# Interface mutations in an antibody Fv designed against a MafI family immunity protein

Target, a MafI family immunity protein from Propionibacteriales: MDLTSYEEIAGQLHGLLIRLDDRLPGKDITLIAEFIDANELGLALEQMADVLSEDEQPLAPDERADMLALVERMQMGNRVAGALRYCPPK

Starting antibody Fv: VH: EVKLEESGGGLVQPGGSMKLSCAASGFTFSDYWMNWVRQSPEKGLEWVAEILTEKLRGAIYYAESVKERFTILRDDSKSSVYLQMNSLRAEDTGIYYCSRDLSSKGQYYTDYLDVWGAGTTVTVSS VL: DIQMTQSPTSLSASVGETVTITCRTSENVELDITWYQQKQGKSPQVLVYNNYNLEDGVPSRFSGSGSGTQYSLKINSLQPEDFGTYYCQHVYDLRITFGGGTKLEIK

Predicted complex (target, then binder):
């Protein structure tokens, strides 16, 4: 994955943090932002999904699709997709 | 003994309607996600619909091929799941299975169909 | 949608042989694959879940493997009771998808 791809993914993750602000506790937003800034992009997305799953927070179709597009782009395991099964539709 | 029993299948004309039932026993039905899966010689196993628990707002998902024609319902007080099928087509012919989704959170997310009924046959023919 | 292509469509083998059934996916995304066995006239039964884990009561001659775009079910030392149809399955983006199936016939 090239440097431009890392910067694009980080931007998309920051955008998701803003869109999900009403569904993520402030402490988790801070931790996820720290992961992004440390270039731990996979951990950031996994933490985001795990927190949403634990609280069973709802997701709109476009929010779900955007998170799963990042899973594909980063060729991640099934942890995020599995977690999002516990996020009912908004 | 954990058991799922489907009923309500039979012969129906194209454009007709049919309602399938699945009665569950031997487990706490309200804790489990439930699915319908059908089988035909042409397509093998094909997922049809899923209904989640009340805790997850009873969320419902459909395969694209049946969306807006089929309705999945659950009644936890009767430990039952149903499939209302409208506007039936020849390609809907097959054996319809009710299945229990074994799902769990943890270090790994688990999600597979661990219990299946014997199936009920639906034949859509003129 | 992540499409799955299961191969071979049918397979003949002798008792005692080792066989491998494969599912290939359209995307290079790590999936959790479940393998089911369906004997003639019966409903499917799970063999392997999350790629590698044997369901309780499944003989150790069954094993799952794979990652990325290719996932496999291996049956060592084939027994007469192993004939039937095998399906791979995954869940992704709220959709459950099955492979097309592999009919295993014992010579």

Residues are numbered sequentially along each chain. All structures and binding outcomes described here were predicted by computation, and none was measured.

The site was mostly helical. It included an acidic patch (target D50, E54 and E56), the helix from target N78 to Y86, and a loop carrying target P88 and P89. At the start, heavy-chain loops surrounded target R85 and Y86, while the light chain reached toward target R64, L68 and N78. Each step was made on the best design so far and compared with it.

## CDR-H3 and CDR-L3 along the target helix

In step 1, heavy-chain Y109D was predicted to be severely damaging. The tyrosine had hydrogen-bonded to target S53 and lain across target R79, G82, A83 and Y86, whereas the aspartate could not be placed reliably. Glycine and alanine leave a flat helix face that suits an aromatic ring, and a short, charged side chain probably could not cover it.

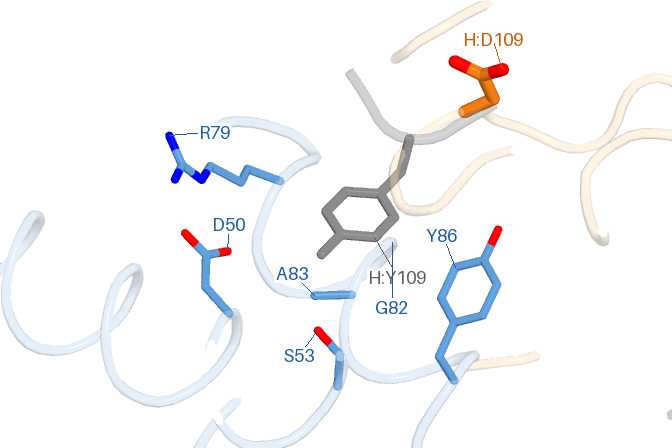
Heavy-chain Y109D, with the old side chain in gray, the new one in orange, and target residues including S53, R79 and Y86 in blue. Here and below, any dashes link polar atoms that lie close in one sampled model; the discussion ignores those that don't recur across predictions.

Step 2, heavy-chain D111G + light-chain L94Q, was predicted to impair binding. The glycine gave up a salt bridge to target R85. The glutamine exchanged the leucine's contact with target R64 for contact with target R85 and a hydrogen bond to the target L84 backbone. Heavy-chain K105 also lost its polar bonds to target S53 and E56. The effects of the two mutations could not be separated, and neither was kept.

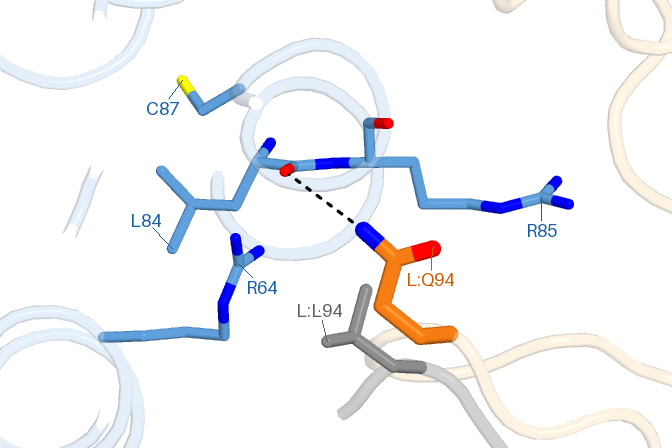
Light-chain L94Q with target R64, L84, R85 and C87.

Heavy-chain D111F, in step 3, was predicted to be beneficial and was carried forward. The salt bridge to target R85 again disappeared, but the new ring settled against target G82, R85 and Y86. Heavy-chain E50 and D101 already paired with that arginine, so nonpolar coverage was probably worth more here than another negative charge.

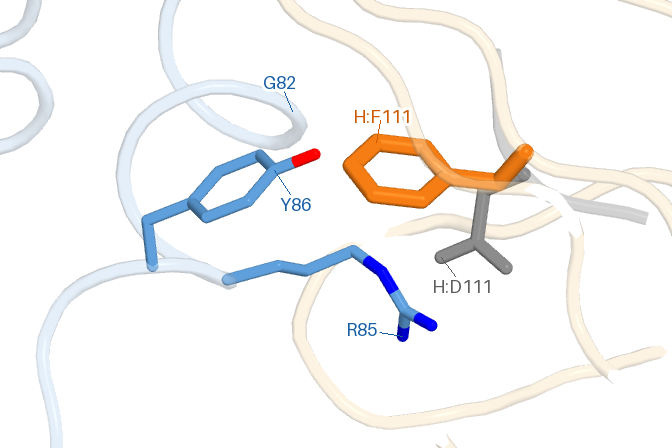
Heavy-chain D111F with target G82, R85 and Y86.

Step 4 added heavy-chain S104R + Q107E, which was computed to be favorable, and both mutations joined the best design so far. Heavy-chain positions 104 and 107 kept their backbone hydrogen bonds to target Y86 and R79, respectively, so the contacts did not explain the gain. The glutamate may have complemented the charge of target R79, but neither mutation was tested alone.

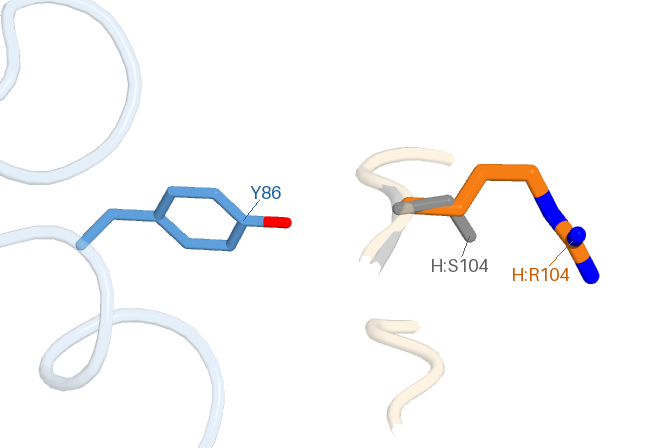
Heavy-chain S104R with target Y86.

With heavy-chain Y109W, in step 5, the design was predicted to bind far worse. The tyrosine by then hydrogen-bonded to target D50 as well as S53 while covering the helix, and the tryptophan had no well-defined placement. Aromatic character alone appeared insufficient, perhaps because tryptophan is bulkier and lacks the hydroxyl.

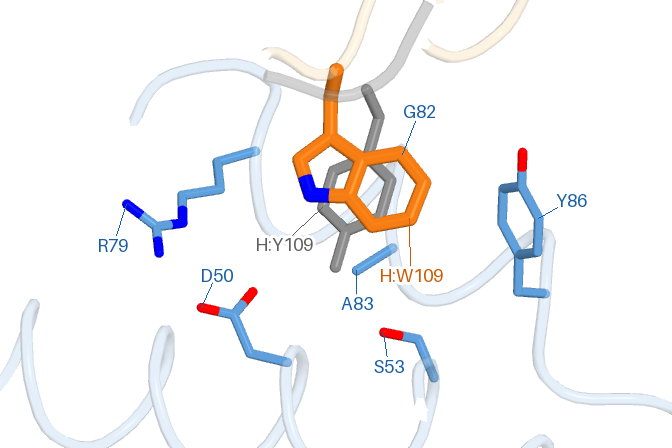
Heavy-chain Y109W with target D50, S53, R79, G82, A83 and Y86.

## The flanks of the site and CDR-H3

In step 6, light-chain D93G was predicted to be strongly deleterious. This CDR-L3 aspartate had formed a salt bridge with target R64 and rested against target L68. Glycine retained only the backbone hydrogen bond to target R85. Heavy-chain G106 and E107 also lost their bonds to target R79, suggesting that the disturbance spread across the interface.

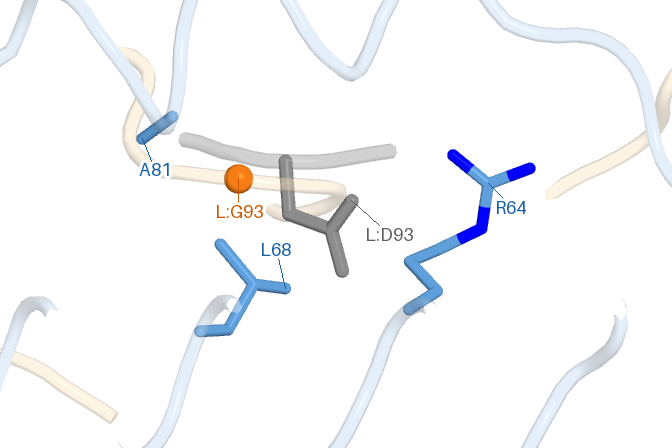
Light-chain D93G with target R64, L68 and A81.

Step 7, heavy-chain R57W in CDR-H2, was computed to be highly unfavorable. The arginine had touched both target P58 and P88, while the tryptophan reached only the latter. A long, flexible side chain may span these separate loops more easily than a rigid ring.

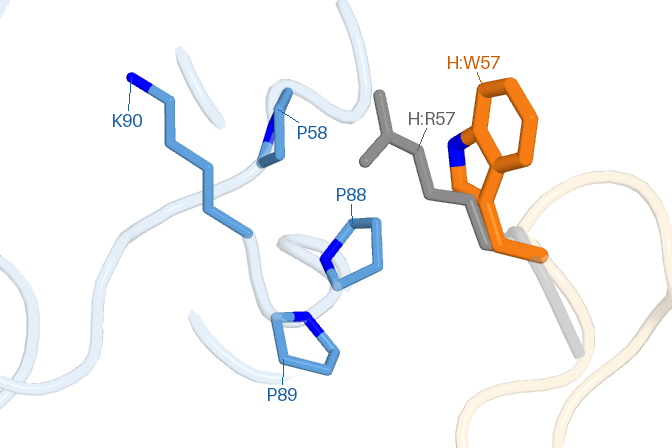
Heavy-chain R57W with target P58, P88, P89 and K90.

Heavy-chain S103P, in step 8, was predicted to impair binding greatly. Serine and proline both merely grazed target Y86, but heavy-chain K105 and G106 lost their hydrogen bonds to target S53 and R79, respectively. Proline restricts the backbone and removes its amide hydrogen, which may have distorted CDR-H3.

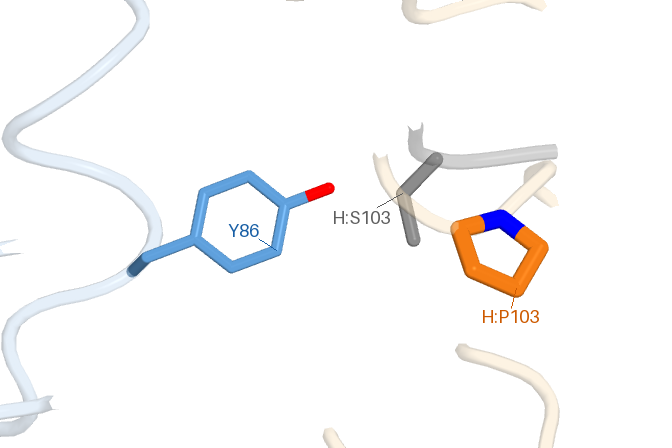
Heavy-chain S103P with target Y86.

In step 9, light-chain L94N was predicted to be advantageous and was retained. The leucine had leaned on target R64, whereas the asparagine only brushed target R64 and R85. The contacts did not account for the improvement, although a small polar residue may suit this charged neighborhood better than leucine.

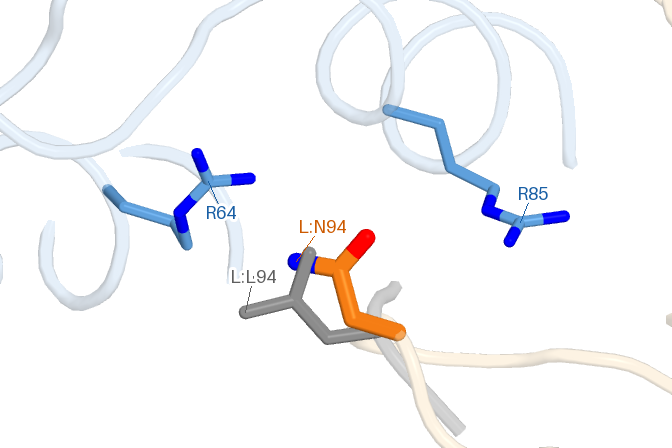
Light-chain L94N with target R64 and R85.

## Around target Y86

Step 10, heavy-chain K105Y, was predicted to be very damaging. The lysine had formed a salt bridge with target E56, hydrogen-bonded to the target S53 backbone and lain against target Y86. The tyrosine made only glancing contacts, and the backbone bonds from heavy-chain R104 and E107 were lost. The acidic patch appeared to favor a flexible, positive side chain.

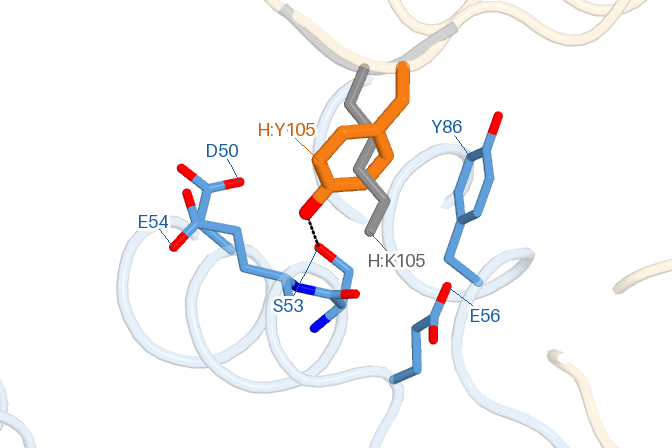
Heavy-chain K105Y with target D50, S53, E54, E56 and Y86.

In step 11, heavy-chain W33F + light-chain D32S was computed to be strongly unfavorable. The phenylalanine kept the tryptophan's contact with target Y86 but not with target R85. The serine touched target N78 without the aspartate's hydrogen bond. Heavy-chain Y109 also lost its bonds to target D50 and S53, and either mutation could have contributed.

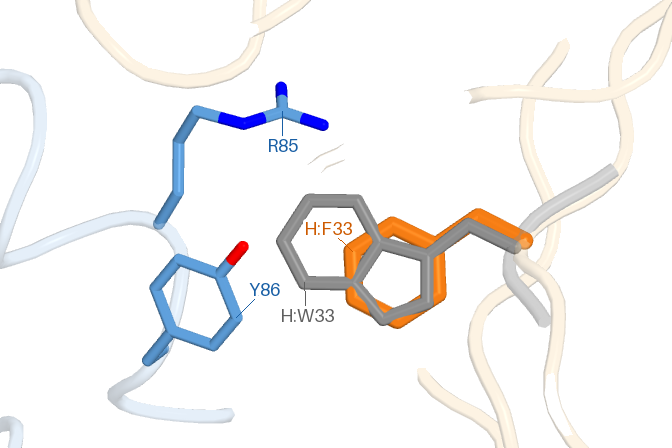
Heavy-chain W33F with target R85 and Y86.

Heavy-chain Y109Q, in step 12, gave a design predicted to bind much worse. Glutamine still met target G82, A83 and Y86, but lacked the tyrosine's contact with target R79 and its hydrogen bonds to target D50 and S53. Together with the aspartate and tryptophan variants, this suggested that the position depended on both the size of the ring and its hydroxyl.

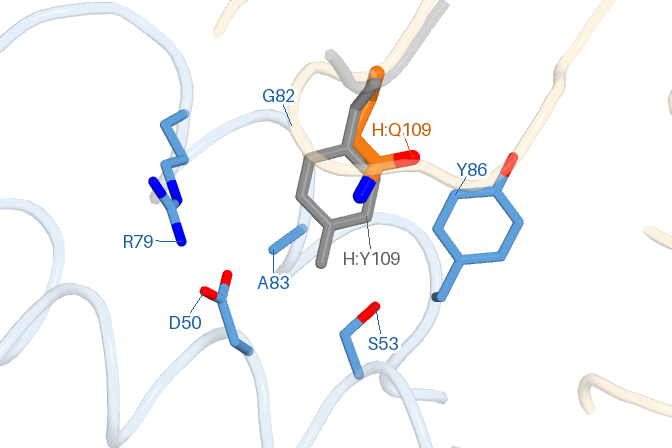
Heavy-chain Y109Q with target D50, S53, R79, G82, A83 and Y86.

Step 13 tested heavy-chain W33F alone, and it was predicted to be deleterious. The smaller ring again lost target R85, and heavy-chain F111 lost contact with target G82 and Y86. New hydrogen bonds from heavy-chain S103 apparently did not compensate. The penalty was smaller than in step 11, implying that light-chain D32S had added to the damage there.

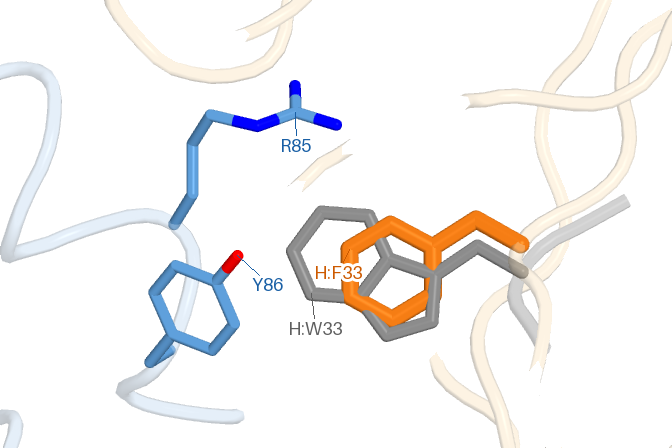
Heavy-chain W33F as a single mutation, with target R85 and Y86.

## CDR-L3 and the tip of CDR-H3

In step 14, light-chain Y92W was predicted to be neutral and was not adopted. The tyrosine had contacted target A81, and the tryptophan extended this to target L68, V71 and E72. Light-chain D32 meanwhile lost its hydrogen bond to target N78, which may have offset the wider coverage.

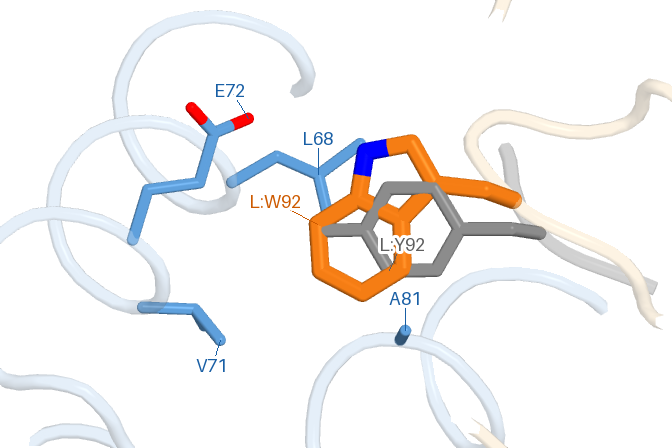
Light-chain Y92W with target L68, V71, E72 and A81.

Step 15 repeated light-chain D93G, now beside light-chain N94, and it was predicted to impair binding. Contact with target L68 became marginal, and light-chain L31 lost its backbone hydrogen bond to target N78. In this background the aspartate had no salt bridge to target R64 to lose, possibly explaining the smaller penalty than in step 6.

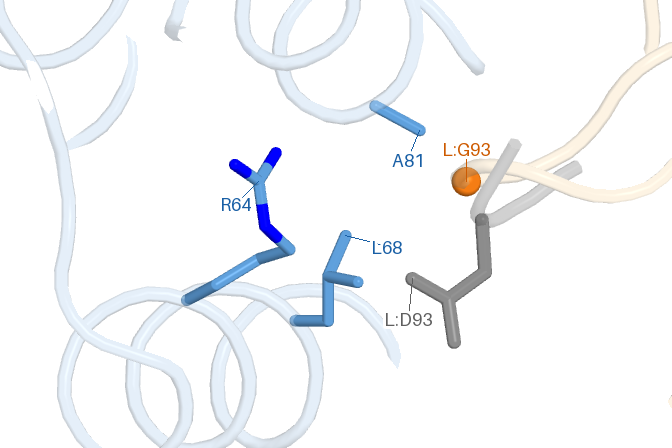
Light-chain D93G with target R64, L68 and A81.

Heavy-chain G106Q, in step 16, was computed to be unfavorable. The glycine backbone had hydrogen-bonded to target R79, whereas the glutamine made no persistent contact, and heavy-chain Y109 lost its hydrogen bond to target S53. Glycine may have permitted a turn that a residue with a side chain adopts less readily.

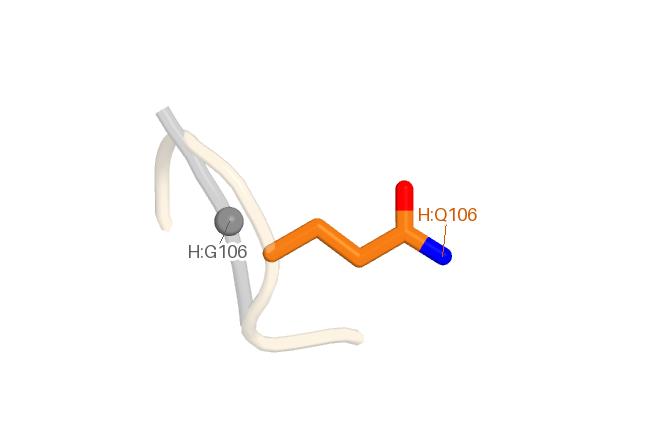
Close-up of heavy-chain G106Q.

## The interface as a whole

The best design overall came from step 9 and carried heavy-chain S104R + Q107E + D111F and light-chain L94N. It was predicted to bind far better than the starting Fv, and its interface was modelled with confidence.

Final sequence: VH: EVKLEESGGGLVQPGGSMKLSCAASGFTFSDYWMNWVRQSPEKGLEWVAEILTEKLRGAIYYAESVKERFTILRDDSKSSVYLQMNSLRAEDTGIYYCSRDLSRKGEYYTFYLDVWGAGTTVTVSS VL: DIQMTQSPTSLSASVGETVTITCRTSENVELDITWYQQKQGKSPQVLVYNNYNLEDGVPSRFSGSGSGTQYSLKINSLQPEDFGTYYCQHVYDNRITFGGGTKLEIK

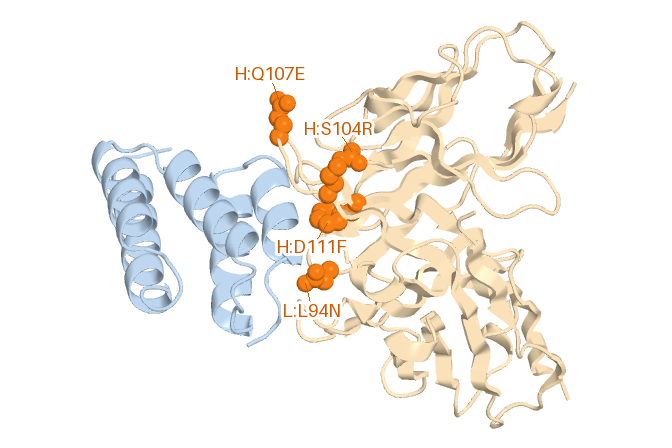
The final complex, with the target in pale blue, the binder in pale orange and the side chains that differ from the start as orange spheres.

The predictions favored aromatic coverage of the helix around target G82, R85 and Y86, with tyrosine at heavy-chain 109, phenylalanine at heavy-chain 111 and tryptophan at heavy-chain 33. Complementary charges bordered this core, with heavy-chain K105 facing target E56 and the untested heavy-chain E50 and D101 facing target R85. The heavy-chain R104 and E107 pair was also favored. On the flanks, the preferred residues were a long arginine at heavy-chain 57, aspartate at light-chain 93 and probably 32, and a small polar asparagine at light-chain 94.

The predictions disfavored changes likely to reshape CDR-H3, such as proline at heavy-chain 103 or glutamine in place of heavy-chain G106. They also argued against adding bulk indiscriminately: tryptophan at heavy-chain 57 or 109 and tyrosine at heavy-chain 105 were predicted to be strongly damaging, and a larger ring at light-chain 92 brought no computed gain.